The target is a KTSC domain-containing protein from Sphingomonadales: MEPYRDWDNDSGVRAFEISEGQIDIQFKTGAVYRYTSSSVGSINFNQLVDLARAGEGLNSFINRVVRKLYSARLR

The starting binder is an antibody Fv: VH: QVKLVESGGGVVQPGRSLRLSCEASGFTSNLNASHWVRQAPGKGLEWVAVIINDGSQIYYADSVKGRFTISRDNSKNTVFMQMDSLRAEDTAVYYCHRRRKIRGRIFSYWGQGTLVTVSS VL: DIQMTQSPSTLSASVGDRVTITCRASQSVSIFLAWYQQKAGKAPKLLIYKASNLASGVPSRFSGSGSETDFTLTISSLQPDDVATYYCQQYYSPSHTFGQGTKVEIK

The predicted pose of the binder on its target:
């Protein structure tokens, strides 16, 4: 997984991994959740990818917009 | 309120080294990323390097990769840049730059800059 | 690295004029674009972040717009204090590249 940059030093996200139509997000608790374009919709999925790459606002967006819309919990 | 002070600039010959320091003082909690940005005389701003989190993530501009090394000492609120194999094109004022987010607002802090001159 | 291209390189306008500076990214930077003002001999000052958010203490005559690849800084009524060079900067990728700058002058 790629480390989440966390420019604000205030995120619960540790790392992420992007692949076709999918993003896996590791939280500082150790939990890993999979989000897909189909599970959150294409607009929200693109936003997840943009925020992960930017290192800003990802945890807030997850909690506010896509809470419980993960396709799987991997850990 | 945050104050950034750069030091370590000077005049050196090509191929030599310099070490820049940037010390942060004041209310420094929640500062995360430390950047170096340079400006050649009469030219624009050029991003050089960043160190984020506890030094675990570091990125360099292609123009300095392999020659410059950024590091930090959190116990002294200080960021360093070791500049090796200096070239004439590295002549610039070097600024340190940091950001902080408080309740959704971004705060940006810059030092006064330190001049590095690389000439024979 | 993501290349940032500003236009124009130099702009001369009268006090009270509306001034527009553009910035184009070589690939999408979403909304992660900042604008800086730099006066001669001084460190840069943040004007705009996240494409359109006005930084604290910045006069309301400054505004920013755009997303993805095309961004605009607008000064609604140019003042003498606005004589400076303006830079866009993307911070979407780790290499926080700057545009080449736009020098704003009073006629």
């Amino acid at each position: 997984m790629e480390p989440y940059r966390d420019w604000d030093n205030d995120s619960g996200v540790r790392a992420f991994e992007i692949s076709e139509g999918q993003i896996d997000i590791q939280f500082k608790t150790g939990a890993v959740y999979r989000y897909t374009s189909s599970s959150v919709g294409s607009i929200n999925f693109n936003q997840l990818v943009d925020l992960a790459r930017a290192g800003e606002g990802l945890n807030s967006f997850i909690n506010r917009v896509v809470r419980k819309l993960y396709s799987a919990r991997l850990r | 309120q945050v104050k950034l002070v750069e030091s370590g600039g000077g005049v050196v010959q090509p191929g030599r080294s310099l070490r820049l320091s940037c010390e942060a003082s004041g209310f420094t909690s929640n500062l995360n990323a430390s950047h170096w940005v340079r400006q050649a005389p009469g030219k624009g701003l050029e991003w050089v390097a960043v160190i984020i989190n506890d030094g675990s993530q570091i990125y360099y501009a292609d123009s300095v990769k392999g020659r410059f090394t950024i590091s930090r000492d959190n116990s002294k609120n200080t960021v360093f840049m070791q500049m090796d194999s200096l070239r004439a094109e590295d002549t610039a004022v070097y600024y340190c730059h940091r950001r902080r987010k408080i309740r959704g607002r971004i705060f940006s802090y810059w030092g006064q800059g330190t001049l590095v001159t690389v000439s024979s | 690295d993501i290349q940032m291209t500003q236009s124009p390189s130099t702009l001369s306008a009268s006090v009270g004029d509306r001034v527009t500076i553009t910035c184009r990214a070589s690939q999408s930077v979403s909304i992660f674009l900042a604008w800086y003002q730099q006066k001669a001999g001084k460190a840069p000052k943040l004007l705009i972040y996240k494409a359109s958010n006005l930084a604290s203490g910045v006069p309301s005559r400054f505004s920013g717009s755009g997303s993805e690849t095309d961004f605009t800084l607008t000064i609604s009524s140019l003042q003498p204090d606005d004589v400076a060079t303006y830079y866009c900067q993307q911070y979407y990728s780790p290499s926080h590249t700057f545009g080449q700058g736009t020098k704003v002058e009073i006629k």

The site combines a loop running from Glu2 to Asp10 with a helical patch (Gln47, Asp50, Leu51, Arg53, Ala54) and nearby Glu56. Binder residues are marked HC or LC for heavy or light chain and numbered sequentially along each; unmarked residues are the target's. Structures and binding changes all come from a prediction model, not from measurement. Each variant is compared with the reference, the best design up to that point.

LC Tyr91 only grazes Trp7, Ala54 and Glu56. What happens on mutating LC Tyr91 to Thr? Computed binding goes up, and this variant becomes the reference. Threonine merely brushes Ala54, so new contacts do not explain the gain; perhaps the bulky ring was in the way.

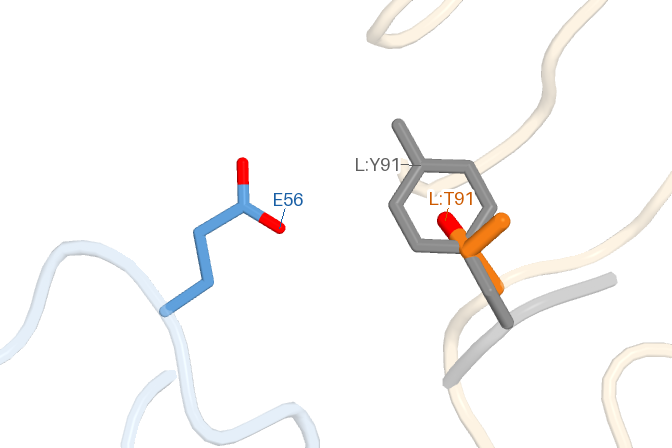
LC Tyr91 to Thr near Glu56, with the old side chain gray, the new one orange and the target's residues blue. The close-ups each come from a single predicted structure, whose polar contacts are dashed; the text counts only contacts that most of the models share.

HC Asn53 lightly touches Asn9, while LC Tyr92 hydrogen-bonds to Asp50 and lies against Asp50, Arg53 and Ala54. How do HC Asn53 to His and LC Tyr92 to Asp fare together? They are expected to reduce affinity sharply. The model cannot place the binder reliably, so the new contacts are unknown. Trading a ring for a negative charge near Asp50 is one possible cause.

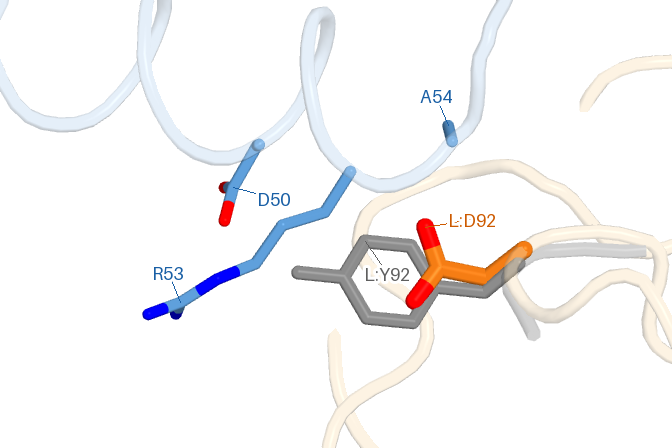
LC Tyr92 to Asp, overlaid on the earlier design's pose beside Asp50, Arg53 and Ala54.

LC Ser30 also rests against Asp50. What if LC Ser30 to Asn is paired with LC Tyr92 to Phe? Computed binding goes up, and both mutations enter the reference. Asparagine hydrogen-bonds to Gln47 and Asp50, while phenylalanine still covers Asp50 and Ala54. The amide's bonds may more than replace the one lost with the tyrosine hydroxyl, though the two effects cannot be separated.

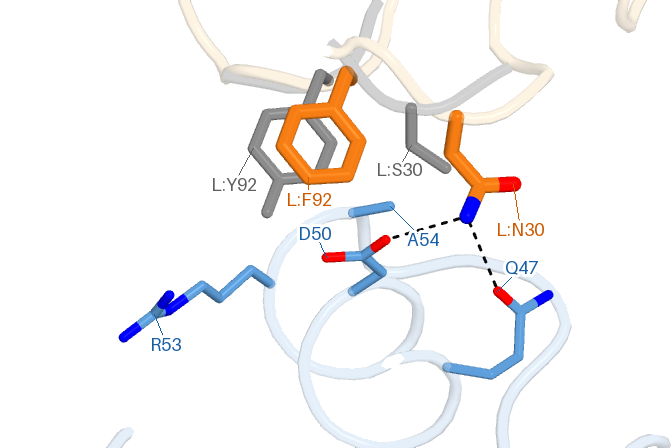
LC Tyr92 to Phe and LC Ser30 to Asn, with Gln47, Asp50, Arg53 and Ala54.

LC Ser93 has no lasting contact, LC Pro94 leans on Arg5, and LC His96 meets Trp7. What comes of LC Ser93 to Asp, LC Pro94 to Lys and LC His96 to Ile? The set is expected to enhance affinity and is carried forward. The backbone of LC Asp93 hydrogen-bonds to Arg5, lysine adds a salt bridge to Glu2 while still lying along Arg5, and isoleucine gives Trp7 a nonpolar neighbor. HC Asn53 and HC Gln57 also gain hydrogen bonds to the target's loop. Any of these could contribute.

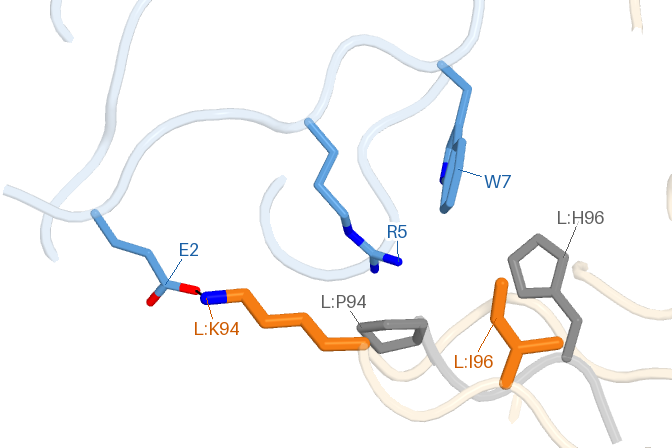
LC Pro94 to Lys and LC His96 to Ile, with Glu2, Arg5 and Trp7.

HC Lys101 forms salt bridges with Asp8 and Asp10, HC Ile106 skims Asp8, and LC Phe92 covers Asp50 and Ala54. What follows from HC Lys101 to Ile, HC Ile106 to Met and LC Phe92 to Trp? Computed binding goes down steeply, and the predicted arrangement is too uncertain to read. Removing a positive charge from an acidic loop is a plausible cause, but the larger ring or the methionine could also matter.

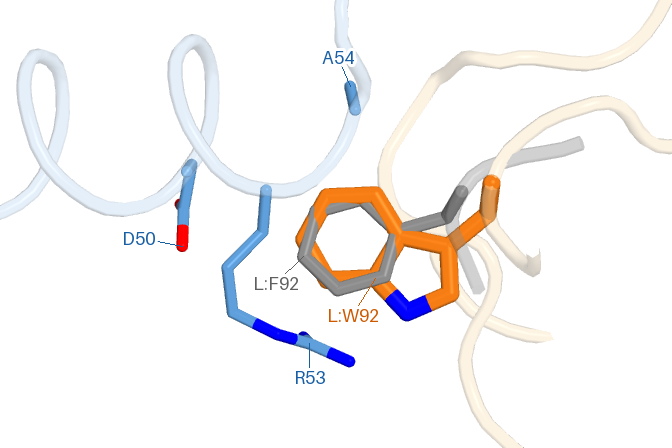
LC Phe92 to Trp, with Asp50, Arg53 and Ala54.

HC Ile52 sits against Arg5 and Trp7, LC Lys50 pairs with Glu56, and LC Asp93 bonds to Arg5 through its backbone. Where do HC Ile52 to His, LC Lys50 to Tyr and LC Asp93 to Asn lead? The expected loss of affinity is large. Histidine bonds to the backbone of Arg5 and Asp6 but leaves Trp7, and HC Asn53 loses its hold on the loop. Tyrosine hydrogen-bonds to Glu56, and LC Asn93 only grazes Arg5 and Arg53. The new bonds seem a poor exchange for a salt bridge and nonpolar packing.

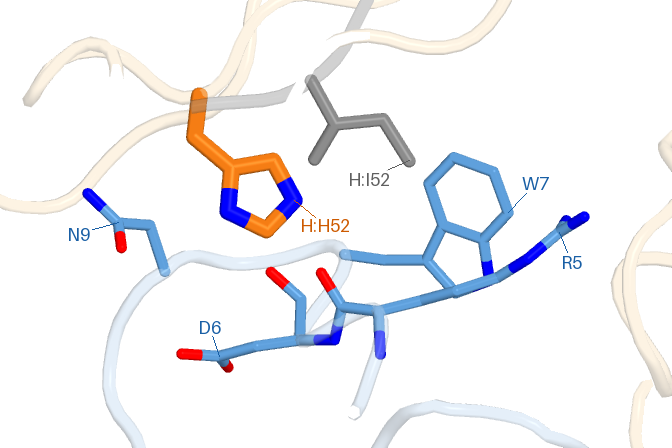
HC Ile52 to His, with Arg5, Asp6, Trp7 and Asn9.

HC Leu31 makes no consistent contact with the target. Does HC Leu31 to Asp matter? Computed binding stays about level, and the reference stands. Aspartate hardly reaches Asn9, suggesting that this position is peripheral.

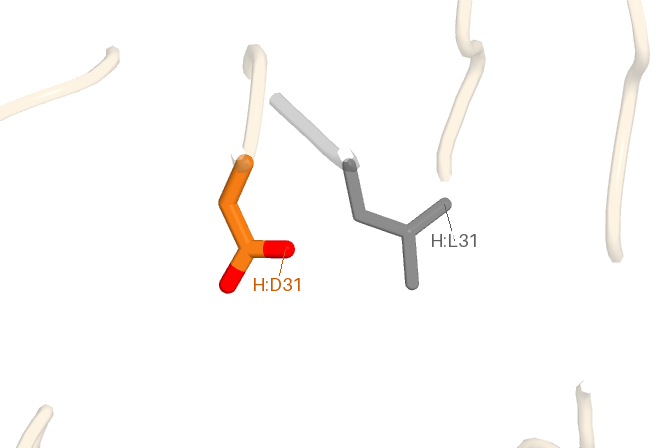
HC Leu31 to Asp, with no target residue close enough to draw.

LC Asn30 hydrogen-bonds to Gln47 and Asp50, and HC Ile106 sits at the edge of Asp8. What is the effect of HC Ile106 to Ser with LC Asn30 to Gln? Computed binding goes down a long way. Glutamine keeps both partners, serine makes no steady contact, and LC Asp93 loses its bond to Arg5. These contacts hardly account for so large a drop; the longer amide or the smaller HC residue may shift the binder's loops.

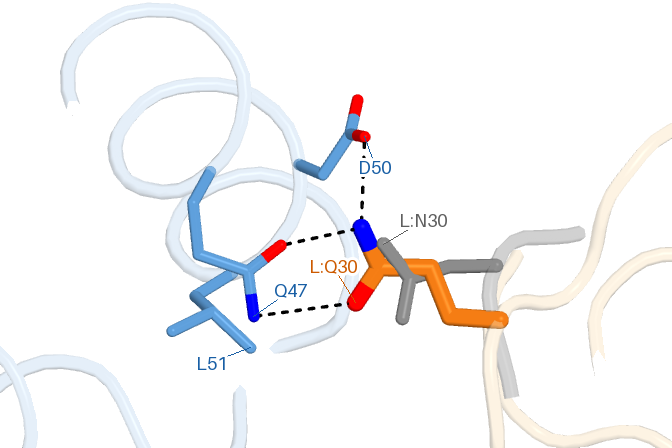
LC Asn30 to Gln, with Gln47, Asp50 and Leu51.

HC Asn32 rests on Asp8, and LC Phe32 spans Leu51, Ala54 and Glu56 beside the bonds of LC Asn30. What about HC Asn32 to Gln, LC Asn30 to Gly and LC Phe32 to Asn? Together they are expected to reduce affinity greatly. Glutamine gains a bond to the Asp8 backbone, but glycine loses contact and LC Asn32 just brushes Ala54. Letting go of the helix probably outweighs the added bond.

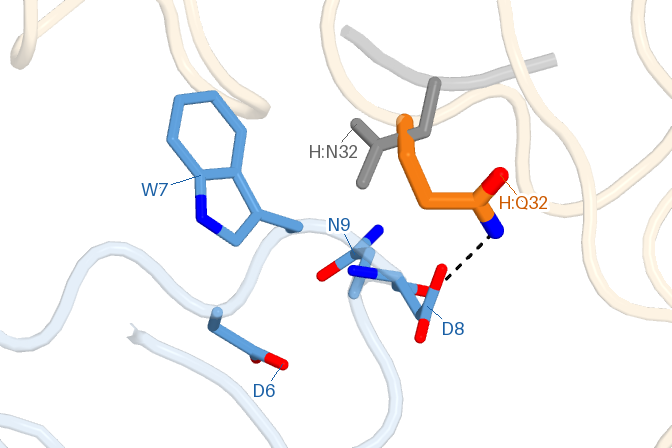
HC Asn32 to Gln, with Asp6, Trp7, Asp8 and Asn9.

HC Ile52 touches both Arg5 and Trp7. How does HC Ile52 to Phe compare? Expected affinity is essentially unchanged, so isoleucine stays. The ring meets the same residues, and HC Asn32 takes up contacts with Asp6 and Asn9 as HC Asn53 loses its own. Either nonpolar shape appears to serve.

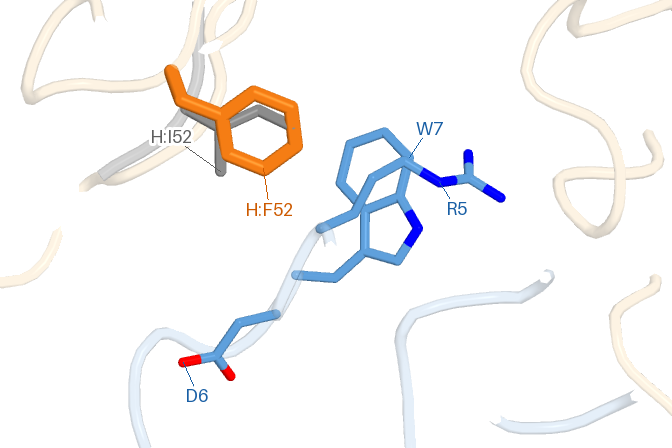
HC Ile52 to Phe, with Arg5, Asp6 and Trp7.

HC His35 and HC Val50 flank Trp7, while LC Phe32 lies over Leu51, Ala54 and Glu56. What results from HC His35 to Phe, HC Val50 to Leu and LC Phe32 to Trp? Computed binding goes down. All keep their partners, and the new tryptophan hydrogen-bonds to Glu56. However, HC Arg99 loses its salt bridges to Asp8 and Glu56, even as HC Lys101 gains one to Glu56. The added bulk may disturb this charged network.

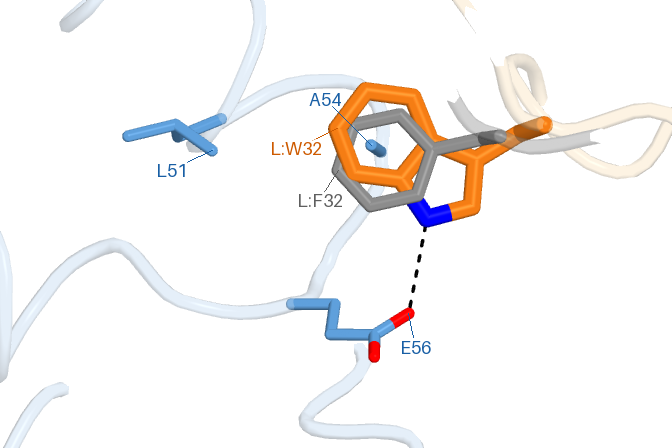
LC Phe32 to Trp, with Leu51, Ala54 and Glu56.

LC Thr91 lightly touches Arg5, Trp7 and Ala54, and LC Asn30 bonds to Gln47 and Asp50. What do LC Asn30 to Asp and LC Thr91 to Ser bring? A marked reduction in affinity is expected. Serine keeps the same faint contacts, but aspartate loses the hydrogen bonds and puts a negative charge beside Asp50. Repulsion is the likelier explanation, although the mutations are not tested separately.

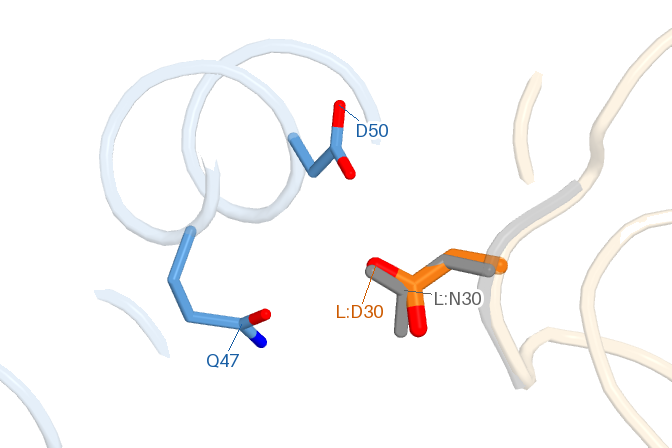
LC Asn30 to Asp, with Gln47 and Asp50.

The ring of LC Phe92 lies on Asp50 and Ala54, and its backbone bonds to Arg5. What does LC Phe92 to Asp do alone? Computed binding goes down sharply. The backbone bond survives but the packing disappears, which suggests that the ring's cover of the helix matters. This also fits the earlier variant with aspartate here.

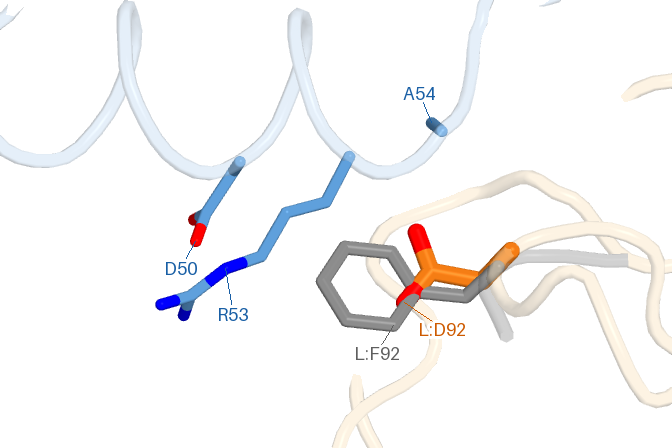
LC Phe92 to Asp, with Asp50, Arg53 and Ala54.

HC Tyr59 lies against Arg5. How does the interface respond to HC Tyr59 to Arg? This mutation is expected to reduce affinity severely. Positive charges now sit close together, and LC Lys94 no longer rests on Arg5. An aromatic ring can stack with an arginine, whereas another arginine probably repels it.

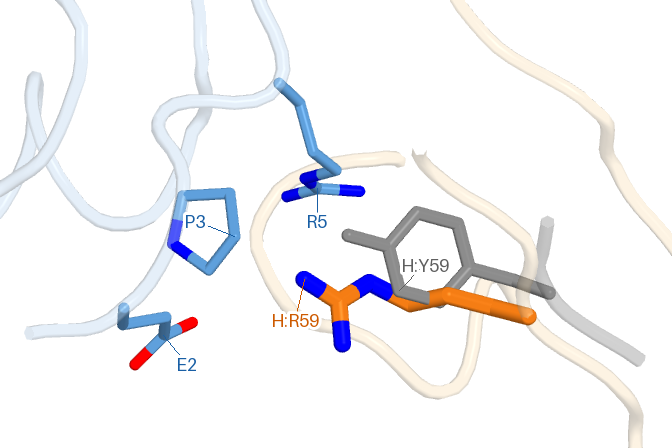
HC Tyr59 to Arg, with Glu2, Pro3 and Arg5.

HC Gln57 touches Pro3 and Arg5 and hydrogen-bonds to the backbone of Tyr4 and Arg5. What happens with HC Gln57 to Met? Computed binding goes down. Methionine preserves the packing but lacks the amide, and HC Asn53 loses its backbone bonds too. The target's exposed backbone apparently needs a polar partner.

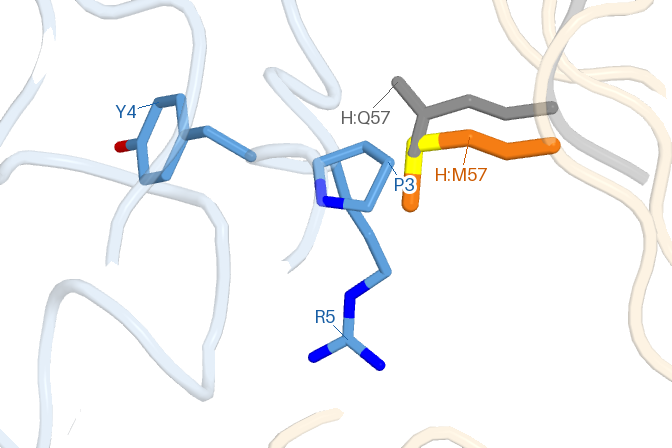
HC Gln57 to Met, with Pro3, Tyr4 and Arg5.

HC Tyr59 supports Arg5, HC Ile106 grazes Asp8, and LC Phe32 covers Leu51, Ala54 and Glu56. What is the result of HC Tyr59 to Asn, HC Ile106 to Ser and LC Phe32 to Leu? Expected affinity falls substantially. Asparagine and serine make no stable contact, and leucine keeps Leu51 and Glu56 but misses Ala54. The smaller side chains probably leave too much surface uncovered, though their individual shares are unknown.

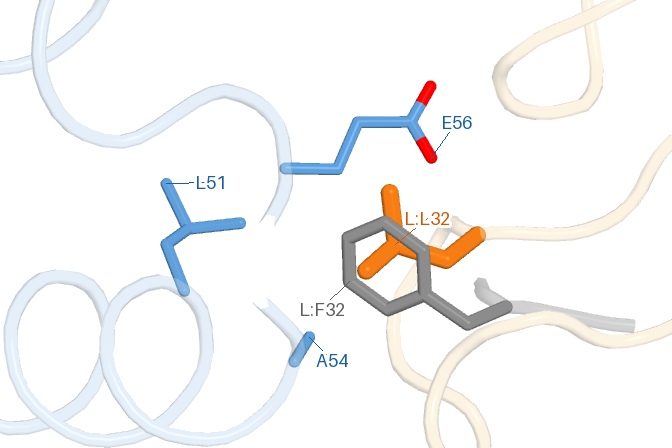
LC Phe32 to Leu, with Leu51, Ala54 and Glu56.

The best design overall carries LC Ser30 to Asn, LC Tyr91 to Thr, LC Tyr92 to Phe, LC Ser93 to Asp, LC Pro94 to Lys and LC His96 to Ile. Its computed binding is far above that of the start, and its interface is predicted with confidence.

Its sequence is: VH: QVKLVESGGGVVQPGRSLRLSCEASGFTSNLNASHWVRQAPGKGLEWVAVIINDGSQIYYADSVKGRFTISRDNSKNTVFMQMDSLRAEDTAVYYCHRRRKIRGRIFSYWGQGTLVTVSS VL: DIQMTQSPSTLSASVGDRVTITCRASQSVNIFLAWYQQKAGKAPKLLIYKASNLASGVPSRFSGSGSETDFTLTISSLQPDDVATYYCQQTFDKSITFGQGTKVEIK

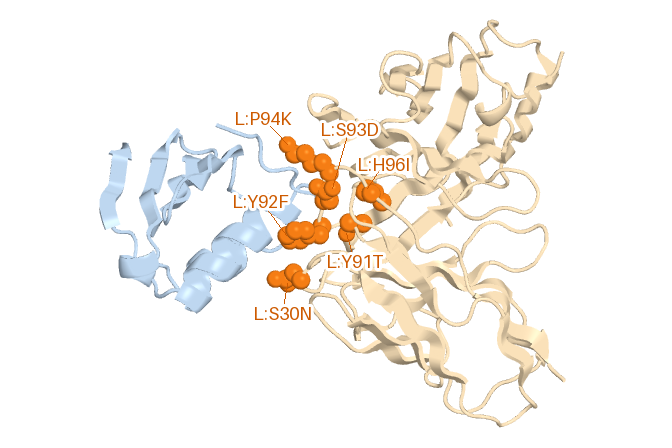
The final complex, with the target pale blue, the binder pale orange and the side chains that differ from the start as orange spheres.

On the target's loop, the predictions favor enclosing Trp7 with HC Ala33, HC His35, HC Val50, LC Ile96 and a nonpolar residue at HC 52. They favor a ring at HC 59 against Arg5, and amides at HC 53 and HC 57 for the backbone. Positive side chains at HC 99, HC 101, LC 50 and LC 94 meet the acidic Asp8, Asp10, Glu56 and Glu2. On the helix, the preferred arrangement is phenylalanine at LC 32 and LC 92, asparagine at LC 30 and a compact threonine at LC 91. The predictions argue against negative charge near Asp50, arginine in place of the ring against Arg5, combined enlargements around Trp7 and Glu56, and giving up packing or salt bridges for extra hydrogen bonds.